Designing a minibinder for a DUF4783 domain

The target was a DUF4783 domain-containing protein from a Cyclobacteriaceae bacterium: MRTNKWIAVVVLAFIYGGAMAQTEIFAPIKDAIKANNAKEAIKHFNQSVDINIEGDVNNYSKAQAEFVLADFFKKHPASDFSIIHAGASENALMFYAICKYTSGGSSYSVLMRVKESAKKYYVHEISFIKE

The starting binder had 94 residues: SEEERERERIIRDQLIERIIDILLNLIEEKREKRKRRRRRRPEDPDDEDDDDDYLRDNKEYARDLKLLVRIIKAMKKNGPDSPPVMRLIAELLQ

Backbone model:
Amino acid sequence: MRTNKWIAVVVLAFIYGGAMAQTEIFAPIKDAIKANNAKEAIKHFNQSVDINIEGDVNNYSKAQAEFVLADFFKKHPASDFSIIHAGASENALMFYAICKYTSGGSSYSVLMRVKESAKKYYVHEISFIKE
Amino acid sequence: SEEERERERIIRDQLIERIIDILLNLIEEKREKRKRRRRRRPEDPDDEDDDDDYLRDNKEYARDLKLLVRIIKAMKKNGPDSPPVMRLIAELLQ
């Protein structure tokens, strides 16, 4: 039976178009966090950002967020950081990613929420949830 | 067939992604309901009580996110319609 290349192209385009587009929004901050580079990571942050460390939720300036992230990375150096799922809100005003952060024998689930502003994407919330 | 197995994986993964989107929207609705409940309470002259309510609500939000993570893992391991997933979703809905 001959496989219909058109159907395969449409299915791949649907999967890659959706997942790749939303994953690309998060790729730069994923790379920065994987490298434990707080200075690089906060380049993608909104001027005001909620950071949740293991249930302790606080609103920080971008400058404060650098120190909070640097402290977390120092205490929990990344072995790996990868995107598990990325999506958009119903009205596409916000995008989110659920990621896995591993540090030695410990794992965290990381939720990030970003908004588009002036053709750029800014993180408004990042949560580290101990697994 | 290999093509049939791949098609089933794609459909299952798409279902899991839609369930994640639904549950995240539910968690946000719960968070907003808690915010509205805080605003409707008579303000206590002691600002410390308002801070305690805020901290409690943040802990409940963090609990909901932890449940979501467990649900995602259970869906990938056991399937999105499995009993372990159903139990965890029921816990989130409480």
């Amino acid at each position: 039976m001959r496989t219909n290349k058109w159907i395969a192209v449409v299915v791949l385009a649907f999967i890659y178009g959706g997942a790749m587009a939303q994953t690309e929004i998060f790729a730069p901050i994923k790379d920065a966090i994987k490298a434990n580079n707080a200075k690089e990571a906060i380049k993608h942050f909104n001027q005001s950002v909620d950071i949740n460390i293991e249930g302790d939720v606080n609103n920080y300036s971008k400058a404060q967020a650098e120190f909070v992230l640097a402290d977390f990375f120092k205490k929990h150096p990344a072995s790996d950081f990868s995107i598990i799922h990325a999506g958009a809100s119903e009205n596409a005003l916000m995008f989110y990613a659920i990621c896995k952060y591993t540090s030695g024998g410990s794992s965290y689930s990381v939720l990030m929420r970003v908004k588009e502003s002036a053709k750029k994407y800014y993180v408004h919330e990042i949560s580290f949830i101990k697994e | 067939s290999e093509e049939e197995r791949e098609r089933e994986r794609i459909i299952r993964d798409q279902l899991i992604e839609r369930i994640i989107d639904i549950l995240l929207n539910l968690i946000e609705e719960k968070r907003e309901k808690r915010k509205r409940r805080r605003r409707r309470r008579p303000e206590d002259p002691d600002d410390e009580d308002d801070d305690d309510d805020y901290l409690r609500d943040n802990k409940e939000y963090a609990r909901d996110l932890k449940l979501l993570v467990r649900i995602i893992k259970a869906m990938k391991k056991n399937g999105p319609d499995s009993p372990p997933v159903m139990r965890l979703i029921a816990e989130l809905l409480q």

Two binder helices lay across a site made mostly of β-strands. The first met the target's His85, Tyr96, Leu111 and Glu125, and the second ran past its Val57, Ile98, Ser109, Glu125, Ile129 and Glu131. Every structure and binding outcome here was computed, not measured. Each step changed the best design so far, the template, and was compared with it.

1. When we made R31G in the binder, predicted binding fell sharply. Arg31, on the first helix, had formed a salt bridge with the target's Glu125, and glycine kept no lasting contact. Losing that charge pair probably hurt, as may glycine's tendency to loosen a helix.

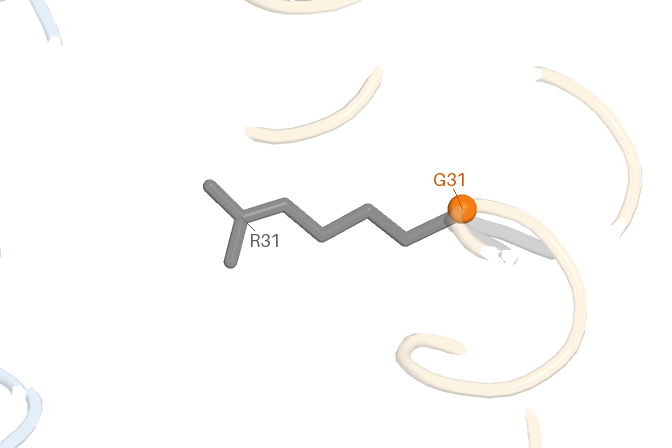
The R31G change, with the old side chain gray and the new residue orange; target residues, blue in these close-ups, are too distant to appear. These views use one predicted model apiece and draw its polar contacts as dashes; a bond that most other predictions lack is treated as absent in the text.

2. N58F, on the second helix, was expected to lower affinity greatly. Like asparagine, phenylalanine rested against the target's Val57, but the binder shifted. Its Tyr61 lost a hydrogen bond to the target's Glu125, its Leu24 left Leu111, and its Arg31 approached the like-charged Arg113. The ring may have been too bulky.

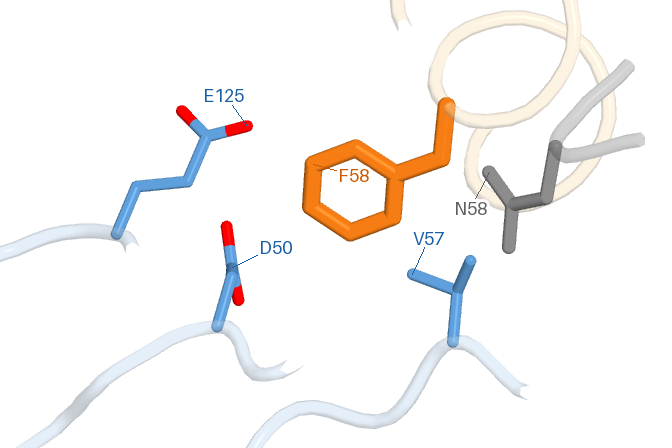
N58F with the target's Asp50, Val57 and Glu125.

3. For A62L with L68A, the predicted verdict was an equivalent binder. Ala62 had only grazed the target's Asn52 and Gly55, whereas leucine reached Glu54, Gly55 and Ile129. Position 68, also on the second helix, made no lasting contact either way. The binder's Lys66 gained a salt bridge to the target's Glu54, yet the added contacts brought no net benefit, and the template stayed.

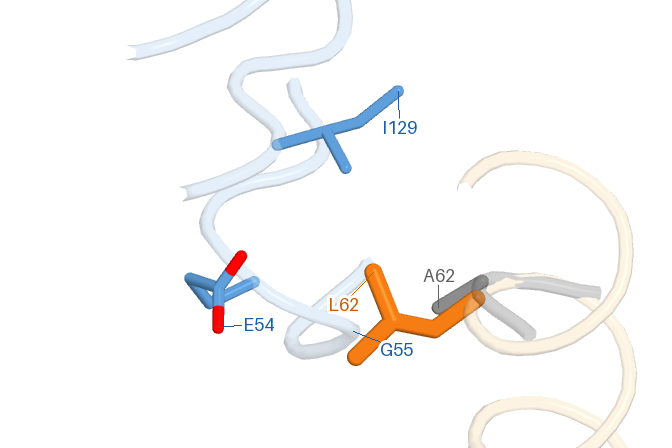
A62L with the target's Glu54, Gly55 and Ile129.

4. With Y61H, modelled binding went down. Tyr61, on the second helix, had both hydrogen-bonded to the target's Glu125 and leaned against it. Histidine kept only the bond, and the binder's Leu65 lost the target's Ile129. The hydrogen bond alone was apparently not enough.

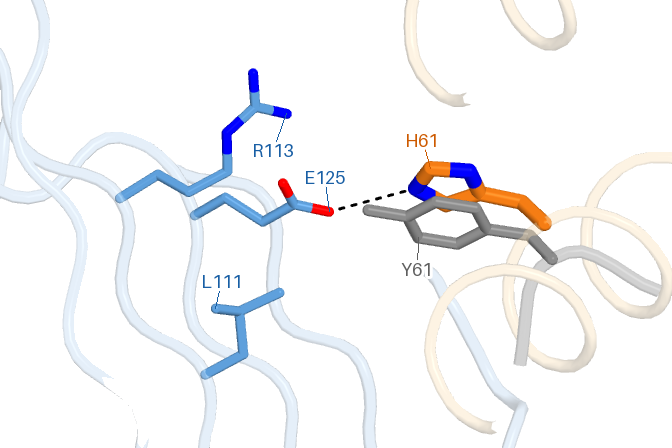
Y61H with the target's Leu111, Arg113 and Glu125.

5. I10V and E28K together were expected to lower affinity. On the first helix, Val10 just brushed the target's Leu12, where isoleucine had made no lasting contact. Lys28 removed a like-charge pairing with the target's Glu125 but grazed its positive Arg113. Among other rearrangements, the binder's Arg31 lost its salt bridge, a plausible cost that could not be assigned to either change.

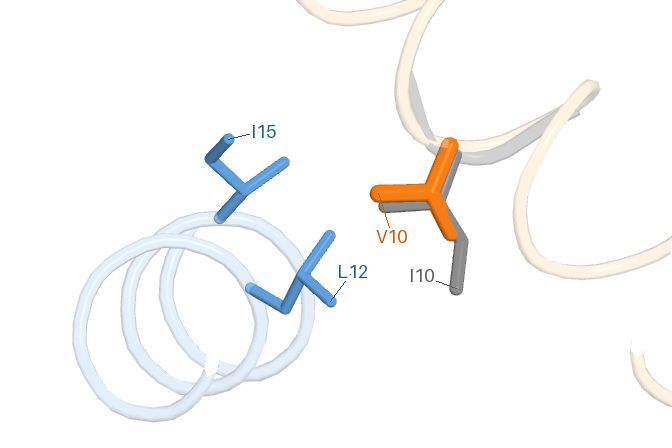
I10V with the target's Leu12 and Ile15.

6. The verdict on Y61R was a much weaker predicted binder. Arginine formed a salt bridge with the target's Glu125, replacing tyrosine's hydrogen bond and packing. Opposite charges look attractive, but here a flexible, charged chain seemed a poor substitute for a ring lying snugly on the surface.

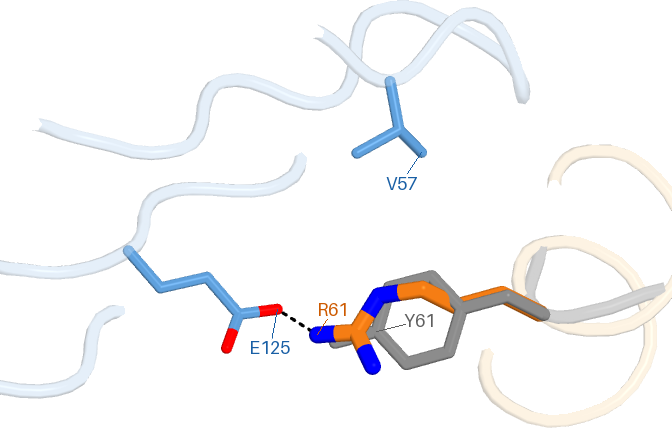
Y61R with the target's Val57 and Glu125.

7. When we combined I10W and Y61W, predicted binding dropped. Trp10 stayed clear of the target. Trp61 abandoned the target's Glu125 for Asn52, Ser127 and Ile129, and the binder moved, drawing its Asn58 off the target's Val57. An aromatic ring alone probably could not replace tyrosine, though two changes were involved.

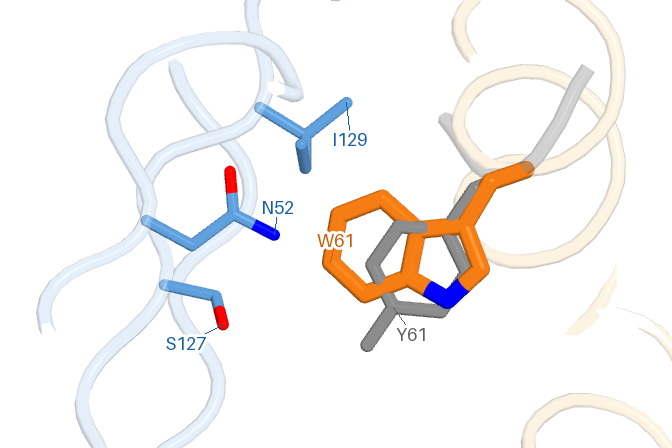
Y61W with the target's Asn52, Ser127 and Ile129.

8. I20A with K73N was expected to lower affinity severely. Ala20, on the first helix, still touched the target's His85, with less side chain to offer. On the second, Asn73 gave up lysine's salt bridge to the target's Glu131 and only skimmed Ile84. The binder shifted, and its Val69 left the target's Ser109. Either change could have been responsible.

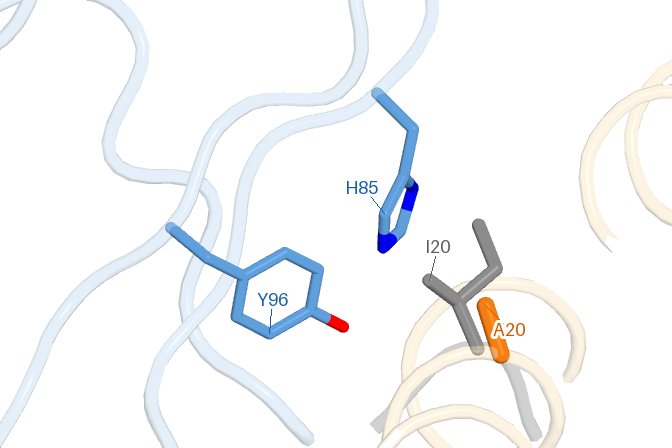
I20A with the target's His85 and Tyr96.

9. For Y61K with L68M, the prediction was a badly impaired binder. No reliable bound arrangement emerged, so there were no new contacts to read. Leu68 had made no lasting target contact, which made the loss of Tyr61 from the target's Glu125 the likelier cause.

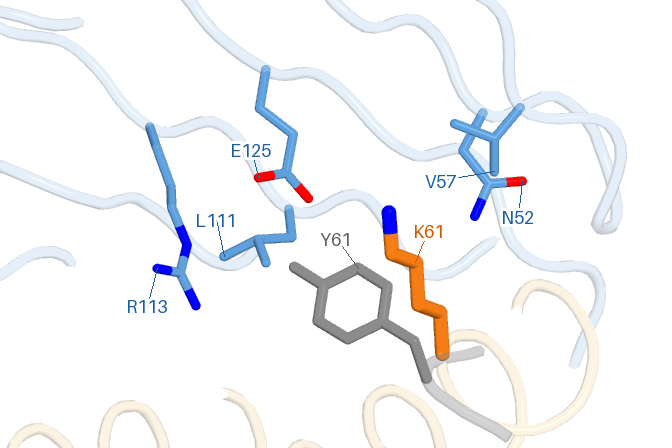
Y61K with the target's Asn52, Val57, Leu111, Arg113 and Glu125.

10. With L24E and A62L, computed binding went far down, and the binder could not be placed with confidence. Leu24, on the first helix, had nestled against the target's Tyr96 and Leu111. Since Leu62 had been tolerated in step 3, suspicion fell on glutamate, whose charge is costly to bury against a greasy patch.

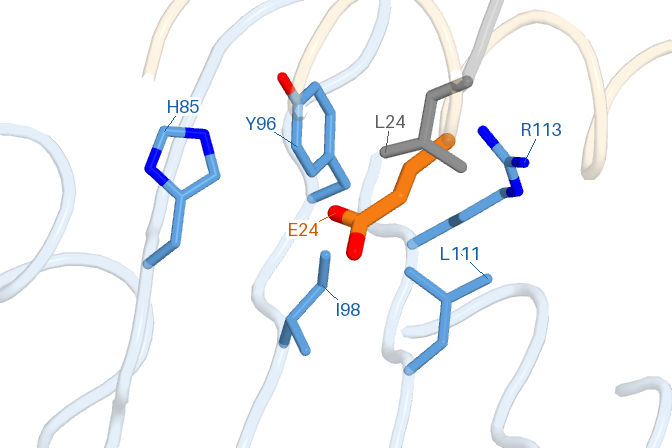
L24E with the target's His85, Tyr96, Ile98, Leu111 and Arg113.

11. R31I and L65Y together were expected to weaken affinity greatly. Again the bound position was uncertain. Isoleucine could not maintain Arg31's salt bridge to the target's Glu125, and tyrosine may have crowded the space where Leu65, on the second helix, had met the target's Leu111 and Ile129. The two effects could not be separated.

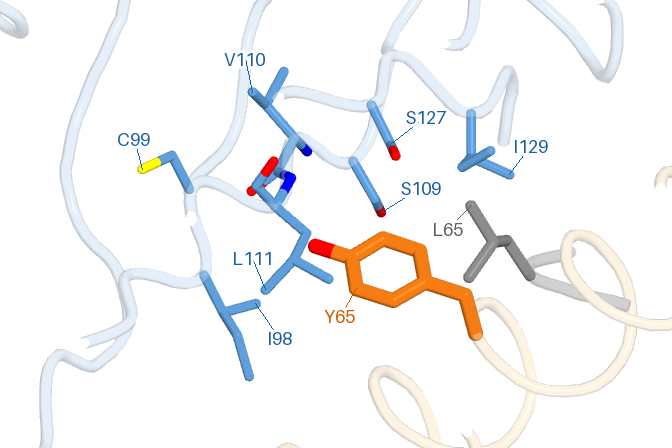
L65Y with nearby target residues, including Ile98, Ser109, Leu111 and Ile129.

12. The I10V, N58L variant was predicted to be a poorer binder. Val10 made no lasting contact. Leu58 kept the target's Val57 and added Asp50, while the binder's Lys73 lost its salt bridge to the target's Glu131. As with phenylalanine, a nonpolar side chain may have suited this partly charged spot less than asparagine.

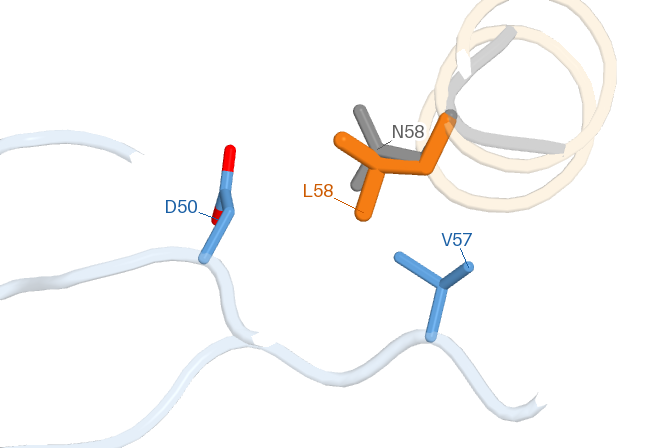
N58L with the target's Asp50 and Val57.

13. When we made E28K alone, predicted binding declined. Lysine escaped the repulsion from the target's Glu125 and formed a salt bridge with its Glu90, while the binder's Glu17 slipped off the target's His85. The charge swap looked favorable, and the contacts did not clearly explain the loss.

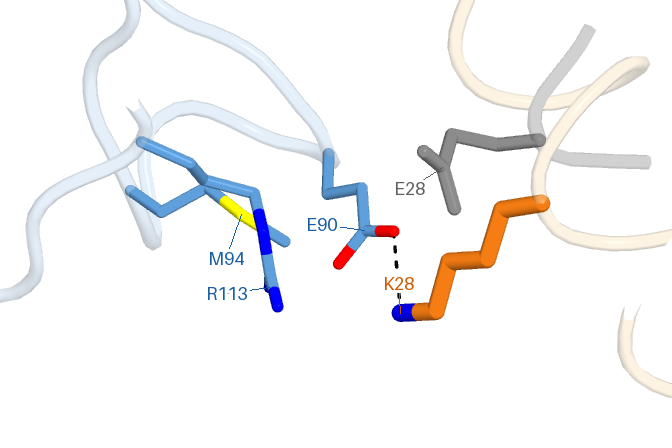
E28K with the target's Glu90, Met94 and Arg113.

14. I10V with I20V was expected to reduce affinity. Val10 again stayed clear of the target, while Val20 kept the target's His85 and added Tyr96. No contact was lost, so the cause remained unclear.

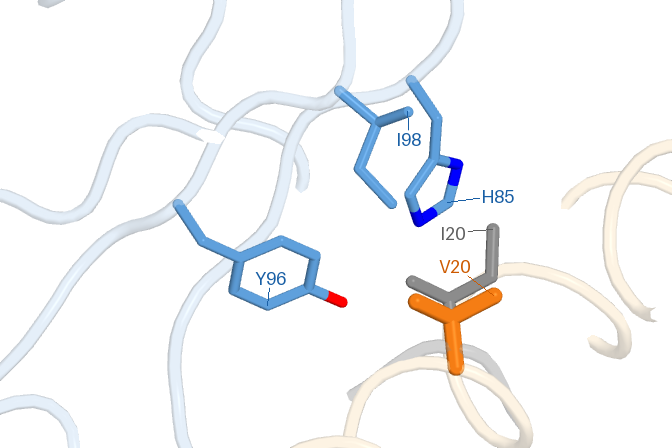
I20V with the target's His85, Tyr96 and Ile98.

15. For A62Q, the predicted verdict was an improved binder. Where alanine had scarcely reached the target's Asn52 and Gly55, glutamine hydrogen-bonded to Asn52 and settled against the Glu54–Gly55 loop. The binder's Asp21 also came to rest on the target's Tyr96. Leucine had reached the same loop without a gain, suggesting that glutamine's polar tip mattered. This became the template.

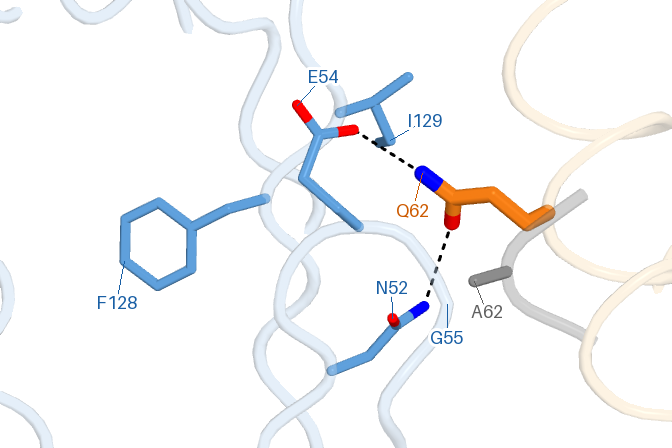
A62Q with the target's Asn52, Glu54, Gly55, Phe128 and Ile129.

16. With E17V and I20V, modelled binding stayed about level. On the first helix, Glu17 had lain against the target's His85, whereas valine only brushed His85, Ala88 and Tyr96. Val20 again added the target's Tyr96, and the binder's Asp21 moved from that residue toward Ser89 and Glu90. Gains and losses may have cancelled, and the A62Q template stayed.

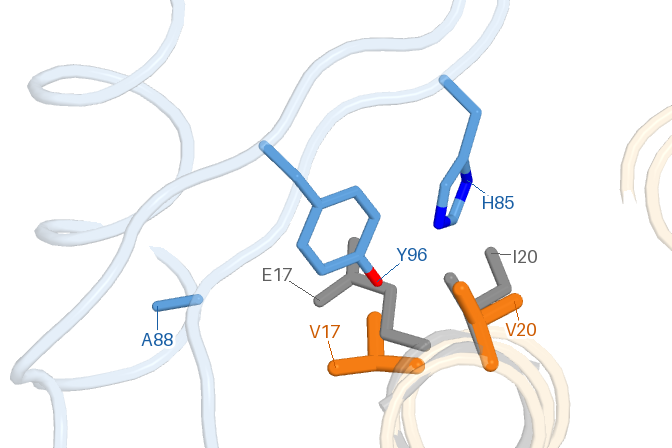
E17V and I20V with the target's His85, Ala88 and Tyr96.

17. D21W with N25H, both on the first helix, was expected to raise affinity. Asp21 had hydrogen-bonded to the target's His85 and Tyr96. Tryptophan instead spread across Ala88, Ser89, Met94, Phe95 and Tyr96, and hydrogen-bonded to the Ala88 backbone. The binder shifted: its Glu17 took over the bonds to His85 and Tyr96, and its Leu24 left Leu111. His25 made no lasting contact, where asparagine had grazed the target's Ser89 and Glu90. The broad indole ring was thus the likely contributor, though it was never tested alone. Both changes were kept.

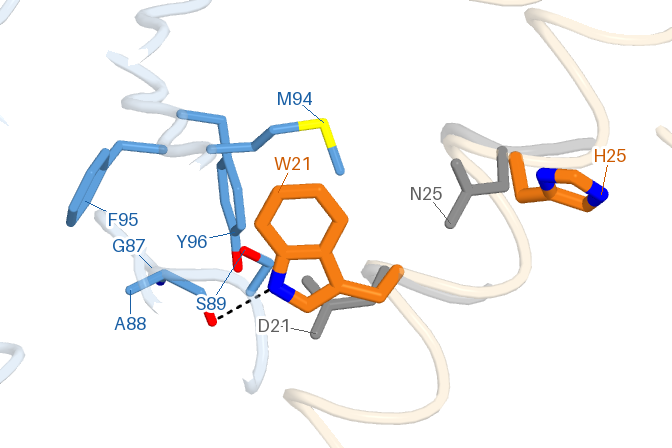
D21W and N25H with the target's Gly87, Ala88, Ser89, Met94, Phe95 and Tyr96.

The best design overall carried D21W, N25H and A62Q. It had a confidently modelled interface and was predicted to bind far better than the starting binder: SEEERERERIIRDQLIERIIWILLHLIEEKREKRKRRRRRRPEDPDDEDDDDDYLRDNKEYQRDLKLLVRIIKAMKKNGPDSPPVMRLIAELLQ

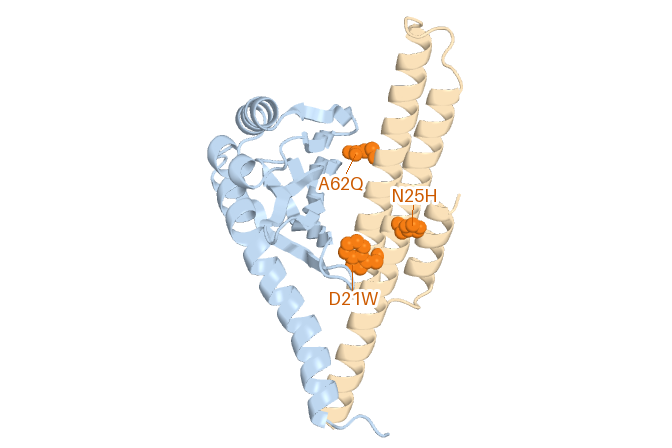
The final complex, with the target pale blue, the binder pale orange and the changed side chains as orange spheres.

So what did this target want? On the binder's first helix, the predictions favored nonpolar cover for the target's Tyr96, from Ile20, Leu24 and a large ring at position 21. Glu17 supplied hydrogen bonds to the target's His85 and Tyr96. Position 31 favored arginine, which finally bridged the target's Asp50 and Glu125, while the retained Glu28 paired with the target's Arg113.

On the second helix, the predictions favored a small polar asparagine at 58, tyrosine at 61 to both touch and hydrogen-bond the target's Glu125, and glutamine at 62 to reach its Asn52 and the Phe128 backbone. The binder's Leu65, Val69 and Ile72 gave aliphatic cover to the target's Ile129 and Ile98, and its Lys73 paired with the target's Glu131, although none of these was changed alone.

The predictions argued against replacing the binder's Tyr61 or Arg31, placing bulky nonpolar groups at 58, or reversing the charge at 28. More tentatively, since the changes came in pairs, they disfavored a charge at 24, alanine at 20, a larger ring-bearing residue at 65 and loss of the charge at 73. A new salt bridge was not sufficient by itself; the favored designs added close fit and hydrogen bonding together.